# Tuning a nanobody against a Helicobacter DUF2190 family protein

The target, a DUF2190 family protein from Helicobacter: MFQDEVRATQALGVAGEPSKAIHSYYNTFAGLASDDNVKFGGFVFSSTDANAKEFEAVGANGGNILGICIKDRAFYGNGVSAAVPKGMPITICNAGNVYIETEKVAKRGQSVEVDTTTGEVTFADAAGANASGWYVVVGNATAAKGVIEISTAKL

The starting binder, a 122-residue nanobody (VHH): QVQLQESGGGLVQAGGSLRLSCAASGNISGILVTGWYRQAPGKEREFVAGITREGRIYYADSVKGRFTISRDNAKNTVYLQMNSLKPEDTAVYYCAVLLRLSSGGREAEVYWGQGTQVTVSS

The site is mostly strand and loop. The target's strands present a largely nonpolar surface, including F29, A30, G31, L32, M88 and P89. A loop adds F55 among the charged K53, E54 and E56, and a helix contributes F75.

All structures and binding outcomes here are computed predictions, not bench measurements. Numbering runs sequentially along each chain, without an antibody scheme, and "the parent" means the best design so far.

## 1. L32S and V33L

In CDR1, binder L32 rests against target F55, and binder V33 against target L32. With L32S and V33L together, predicted affinity decreases.

The variant has no reliable pose. Serine probably gives up nonpolar contact with the target's phenylalanine, but the two changes can't be judged separately. Neither is kept.

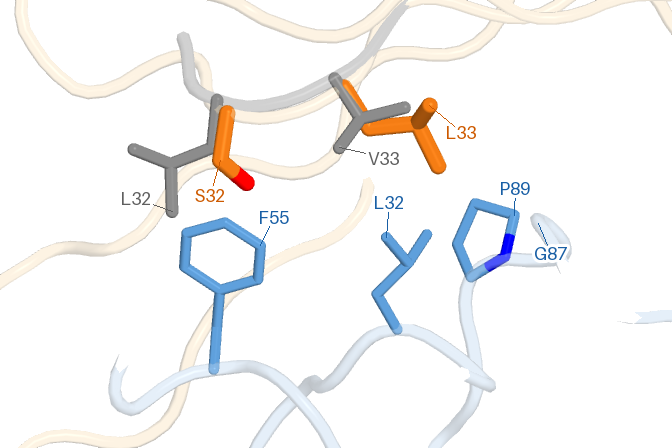
L32S and V33L laid onto the parent's pose, with old side chains gray, new ones orange, and target L32, F55, G87 and P89 blue. The close-ups each come from a single predicted structure, whose polar contacts are dashed; the text goes by what most predictions agree on, which may be fewer bonds.

## 2. L98F

L98F enlarges a CDR3 leucine that lies across target A30, G31 and L32. Scored against the target, the variant shows essentially no change in predicted affinity.

The phenylalanine meets target P89 instead, and binder V110 picks up target F75. This looks like an even trade of nonpolar contacts, and the parent stays.

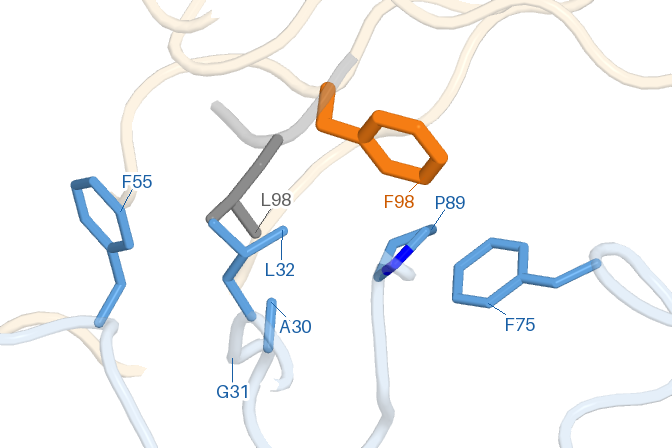
L98F with target A30, G31, L32, F55, F75 and P89.

## 3. Y58H and L98K

Y58H replaces a CDR2 tyrosine touching target K86, while L98K replaces the leucine over target A30, G31 and L32. The predicted outcome is a less stable complex.

No dependable pose emerges. Burying lysine's charge on a nonpolar strand is a plausible cost, though the histidine may contribute. Both are dropped.

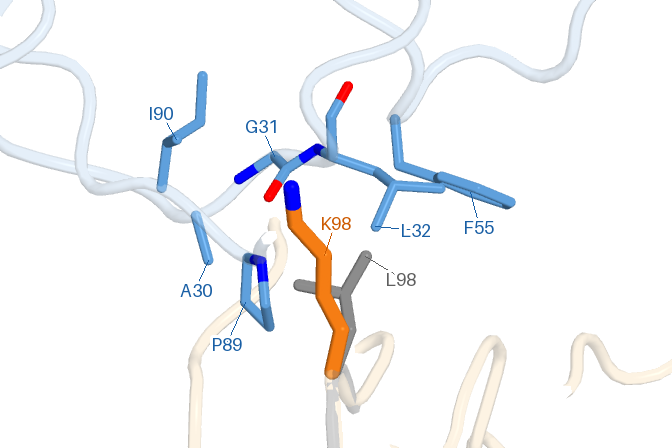
L98K laid onto the parent's pose, with target A30, G31, L32, F55, P89 and I90.

## 4. R100N

R100N removes a CDR3 arginine that forms a salt bridge with target E54. In the modelled complex, the variant binds about as favorably as the parent.

Asparagine makes no consistent target contact, so the bridge seems to add little here, perhaps because water competes for both charges. The parent keeps R100.

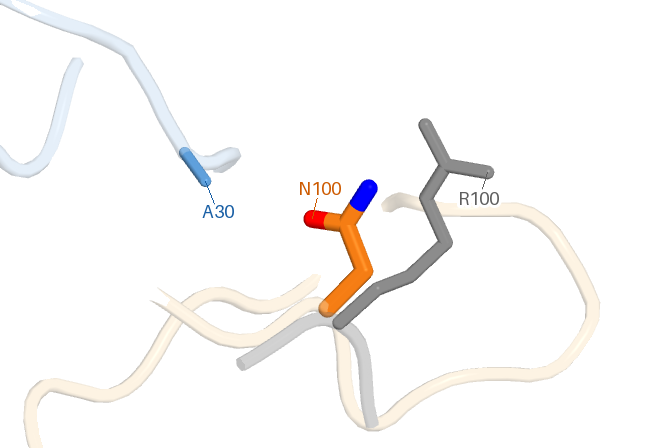
R100N with target A30, the parent laid onto the variant's pose.

## 5. E54D and R106Y

Binder E54, in CDR2, grazes target K53, and binder R106, in CDR3, leans on target E54. I'd call E54D with R106Y neutral for predicted binding.

The aspartate packs against target K53 and forms a salt bridge with it, while the tyrosine settles on target F29. These new contacts bring no clear net benefit, and neither change is adopted here.

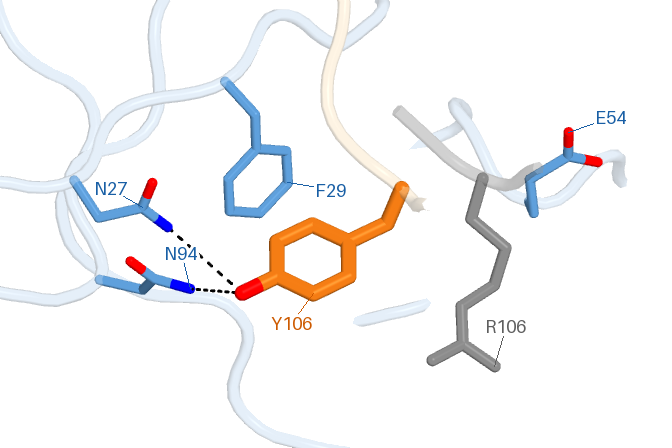
R106Y with target N27, F29, E54 and N94.

## 6. L98N

L98N puts an amide in place of the leucine covering target A30, G31 and L32. The variant's predicted affinity falls, so leucine stays.

The pose is uncertain. Asparagine is close to leucine in shape, which suggests polarity is the problem: the amide would shed water with few hydrogen-bond partners to compensate.

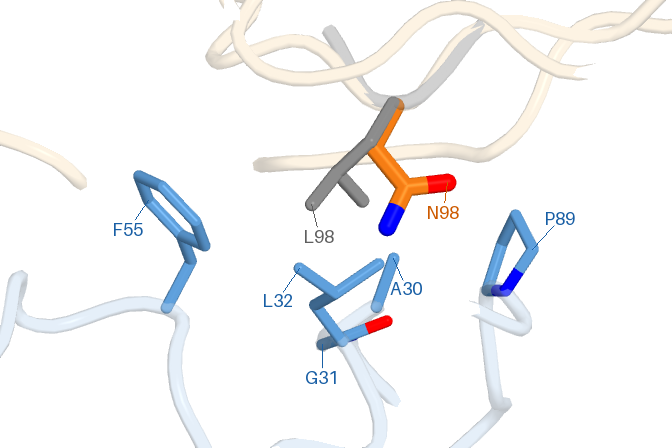
L98N laid onto the parent's pose, with target A30, G31, L32, F55 and P89.

## 7. L98V and R100E

L98V shortens the side chain on target A30, G31 and L32, and R100E reverses the charge paired with target E54. The prediction for this variant is a loss in affinity.

It doesn't settle into a trustworthy pose. Valine may fall short of the strand, glutamate may repel target E54, or both. The parent stands.

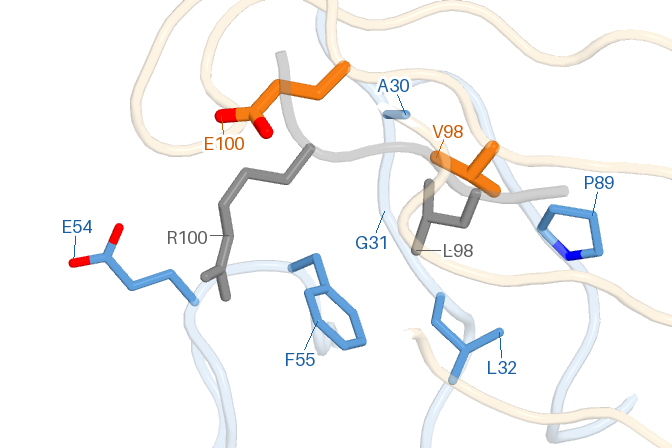
L98V and R100E with target A30, G31, L32, E54, F55 and P89.

## 8. R106T

R106T swaps the arginine lying against target E54 for a small, neutral residue. The computed outcome is a complex of about the same stability.

Threonine only brushes that glutamate, suggesting that the arginine's contact matters little in this parent. The change isn't kept.

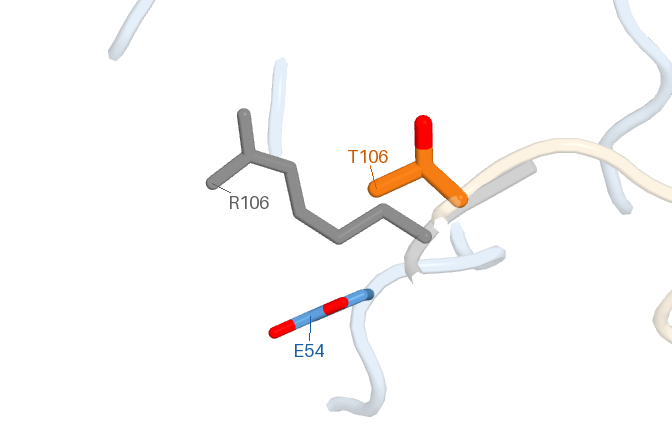
R106T with target E54.

## 9. G105R

G105R adds a long, positive side chain at a CDR3 glycine that only skims target E54. In simulations, the variant binds about as well as the parent.

The arginine makes just a glancing contact with target Y26 and probably stays mostly in solvent. Glycine remains.

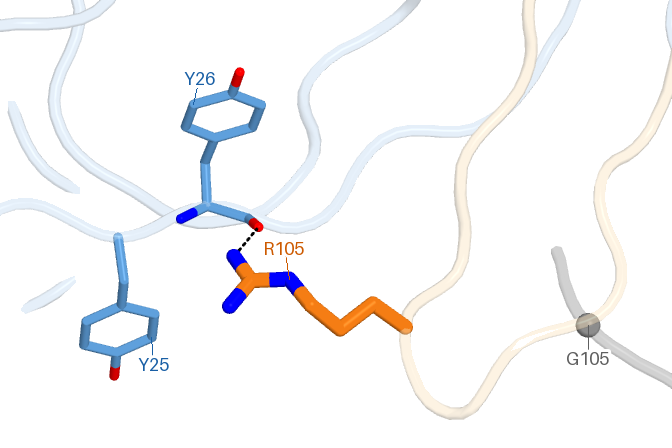
G105R with target Y25 and Y26, the parent laid onto the variant's pose.

## 10. L32R and A108M

Binder L32 sits on target F55, while A108 in CDR3 touches target A30 and shares a backbone hydrogen bond with it. I'd call L32R with A108M a predicted winner, and it becomes the parent.

Arginine keeps the contact with target F55 and adds a salt bridge to target E54. Methionine preserves both interactions with target A30 and also reaches F55. Elsewhere, binder W112 gains target P89, and binder V33 loses target L32. The longer side chains probably enclose the phenylalanine better, but neither can take sole credit.

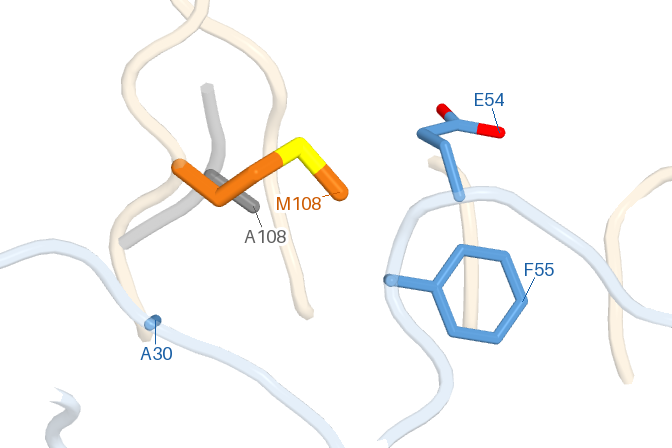
A108M with target A30, E54 and F55.

## 11. R32K and M108Q

R32K alters the arginine on target E54 and F55, and M108Q the methionine on target A30 and F55. Predicted affinity decreases, and both changes are discarded.

There is no reliable pose to inspect. Preserving charge and approximate length seems insufficient: lysine lacks arginine's flat guanidinium group, and glutamine is much more polar than methionine. Either could matter beside an aromatic ring.

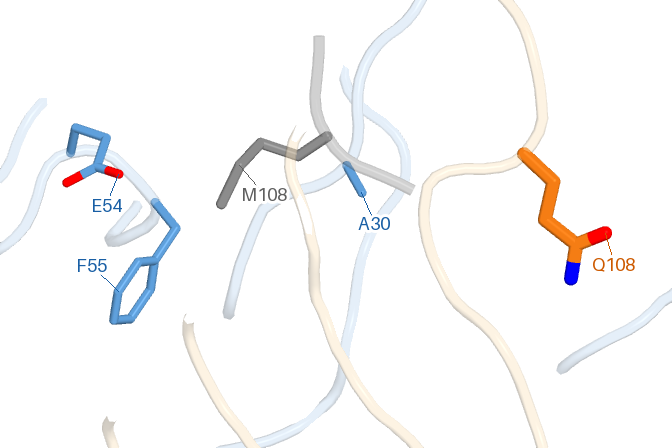
M108Q laid onto the parent's pose, with target A30, E54 and F55.

## 12. L98Q

L98Q replaces a leucine that now contacts target A30, G31 and F55. Scored against the target, the variant shows a large loss in predicted affinity.

Its pose is unresolved. As with asparagine, the likely trouble is a polar amide in a nonpolar patch, and extra length doesn't appear to help. Leucine stays.

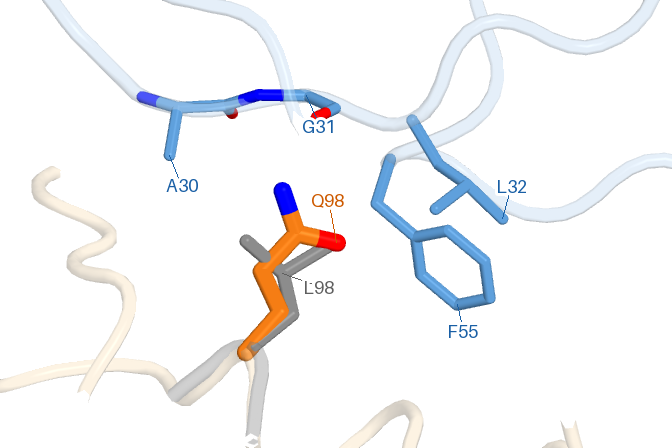
L98Q laid onto the parent's pose, with target A30, G31, L32 and F55.

## 13. T52L and L98T

T52L enlarges a CDR2 residue that just reaches target F55, and L98T shrinks the one on target A30, G31 and F55. The pair is predicted to destabilize the complex severely.

No convincing pose results. A short, polar threonine probably suits position 98 poorly, although crowding from the new leucine can't be excluded. Neither carries forward.

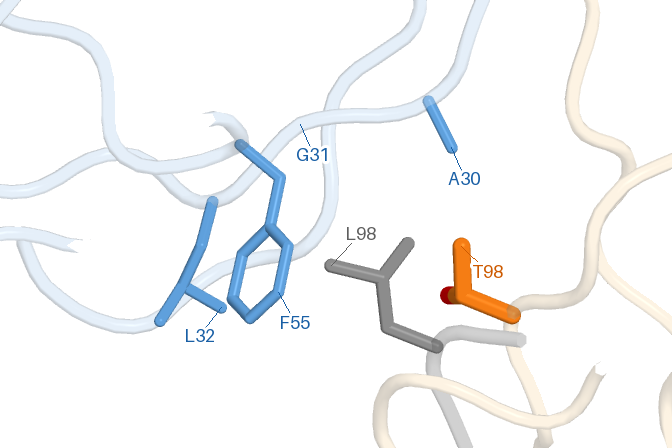
L98T with target A30, G31, L32 and F55.

## 14. V33W

V33W puts a large aromatic ring at the CDR1 valine, which in this parent touches target F55. In simulations, the variant binds far more favorably than the parent and replaces it.

Tryptophan spans target L32 and F55, plausibly filling space that valine leaves open. Binder E54 also gains a salt bridge to target K53, binder L98 trades target A30 for target L32, and binder R106 reaches target L66. As the only change, V33W gets the credit, though some benefit may come through these adjustments.

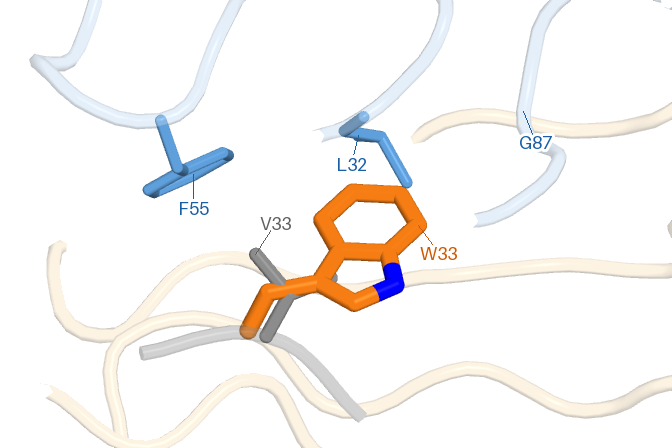
V33W with target L32, F55 and G87.

## 15. E54D and L98K

E54D shortens the binder's salt-bridge partner for target K53, and L98K places a charge where leucine meets target L32 and F55. I'd call the pair a heavy loser for predicted binding, so the parent stays.

The variant can't be placed with confidence. I suspect the lysine, given the other polar residues tried at 98, but this pairing doesn't isolate it.

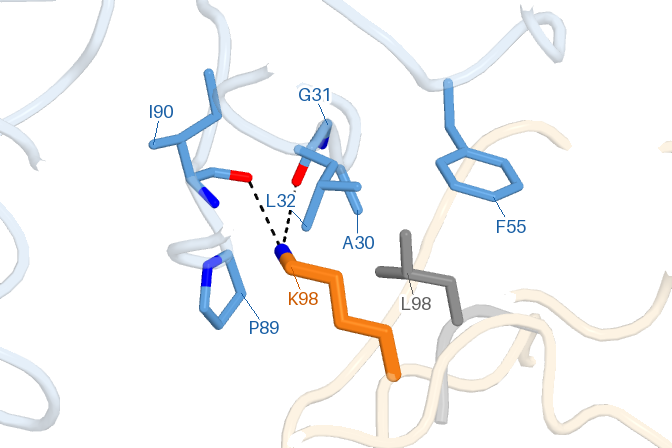
L98K with target A30, G31, L32, F55, P89 and I90.

## 16. E54D and Y58W

E54D again shortens the glutamate paired with target K53, while Y58W replaces a tyrosine now only grazing target E56. Predicted affinity increases, and both changes enter the parent.

Aspartate retains the salt bridge, though not the packing. Tryptophan spreads across target L32, S34, E56, K86 and G87. Binder R56 gains a salt bridge to target E56, binder Y37 and R100 pack against target G87 and E54 respectively, and binder R106 leaves target L66. The broad ring is a tempting explanation, but Y58W is never tested alone.

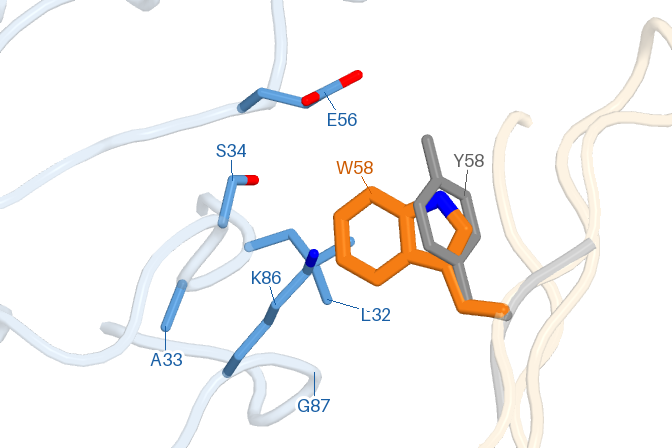
Y58W with target L32, A33, S34, E56, K86 and G87.

## 17. W33S and R106Y

W33S removes the ring on target L32 and F55. R106Y replaces an arginine that touches target F29 and hydrogen-bonds to the backbone of target E54. The computed result is a large loss in affinity, and neither is kept.

Serine holds only target F55, and tyrosine scarcely reaches target E54. Binder W58 loses target S34 and K86, and binder Y37 its packing on target G87, although binder R56 gains a salt bridge to target D49. Losing the tryptophan probably loosens the whole patch, with a possible added cost from R106Y.

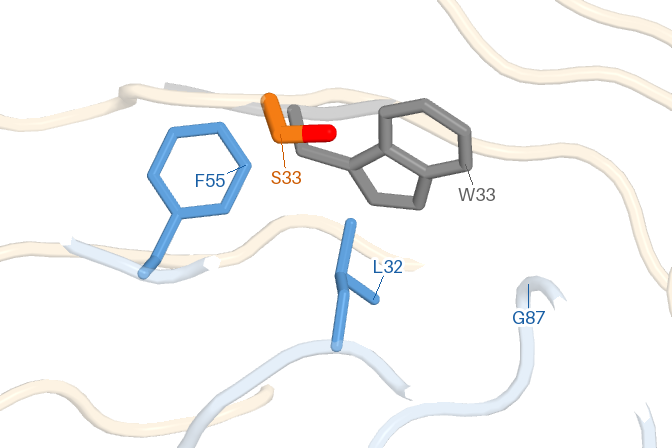
W33S with target L32, F55 and G87.

## 18. R32P

R32P replaces the arginine that pairs with target E54 and lies on target F55. The predicted outcome is a much less stable complex, so arginine stays.

Proline makes no lasting target contact, and the pose shifts. Binder W33 picks up target F75, P89 and a hydrogen bond to the G87 backbone, while binder Y37 loses its hold on target G87 and P89. Besides removing the arginine's contacts, proline may distort the CDR1 backbone.

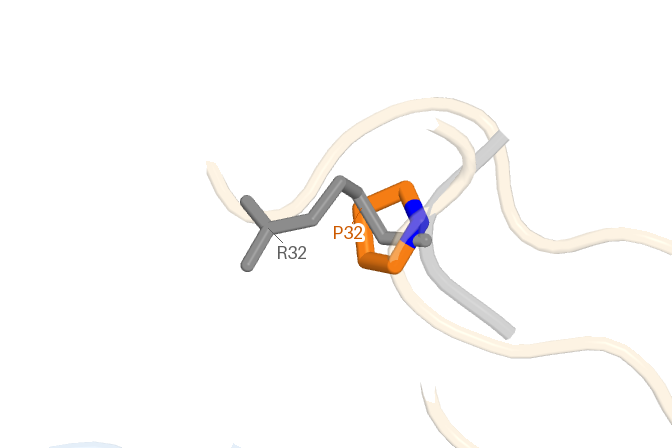
R32P, with the parent laid onto the variant's pose.

## The final design and what the target wants

The best design is variant 16, carrying L32R, V33W, E54D, Y58W and A108M. It is predicted to bind far better than the start, with a confidently modelled interface.

Its sequence: QVQLQESGGGLVQAGGSLRLSCAASGNISGIRWTGWYRQAPGKEREFVAGITRDGRIWYADSVKGRFTISRDNAKNTVYLQMNSLKPEDTAVYYCAVLLRLSSGGREMEVYWGQGTQVTVSS

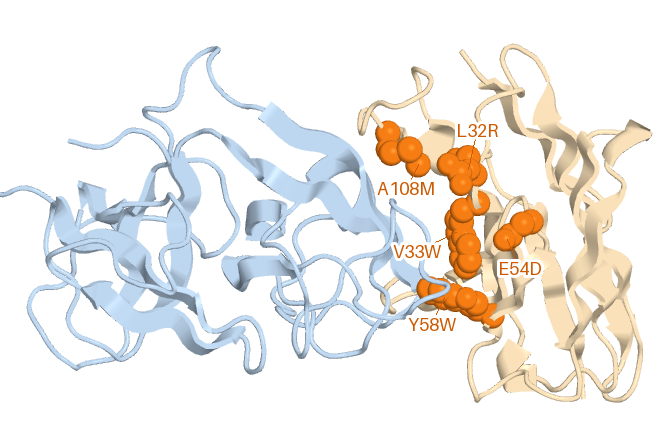
The final complex, with the target pale blue, the binder pale orange and side chains that differ from the start as orange spheres.

The predictions favor generous nonpolar cover over target L32 and F55. The clearest evidence is for tryptophan at binder position 33 and a sizeable hydrophobic residue at 98, where leucine serves and phenylalanine is tolerated in the starting design. Binder M108 and W58 extend that cover, though each arrives with a second change. Framework residues Y37, F47 and W112 cover the target's G87 to P89 stretch and F75.

Around this core, the favored design pairs binder R32 with target E54, binder D54 with target K53, and binder R56 with target E56. Charge alone seems less useful than charge combined with packing, and binder positions 100, 105 and 106 each tolerate a substitution in the starting design.

The predictions argue against polar residues at 98 and proline at 32. Paired changes also caution against lysine or valine at 98, serine at 32 or 33, and treating lysine and glutamine as stand-ins for binder R32 and M108.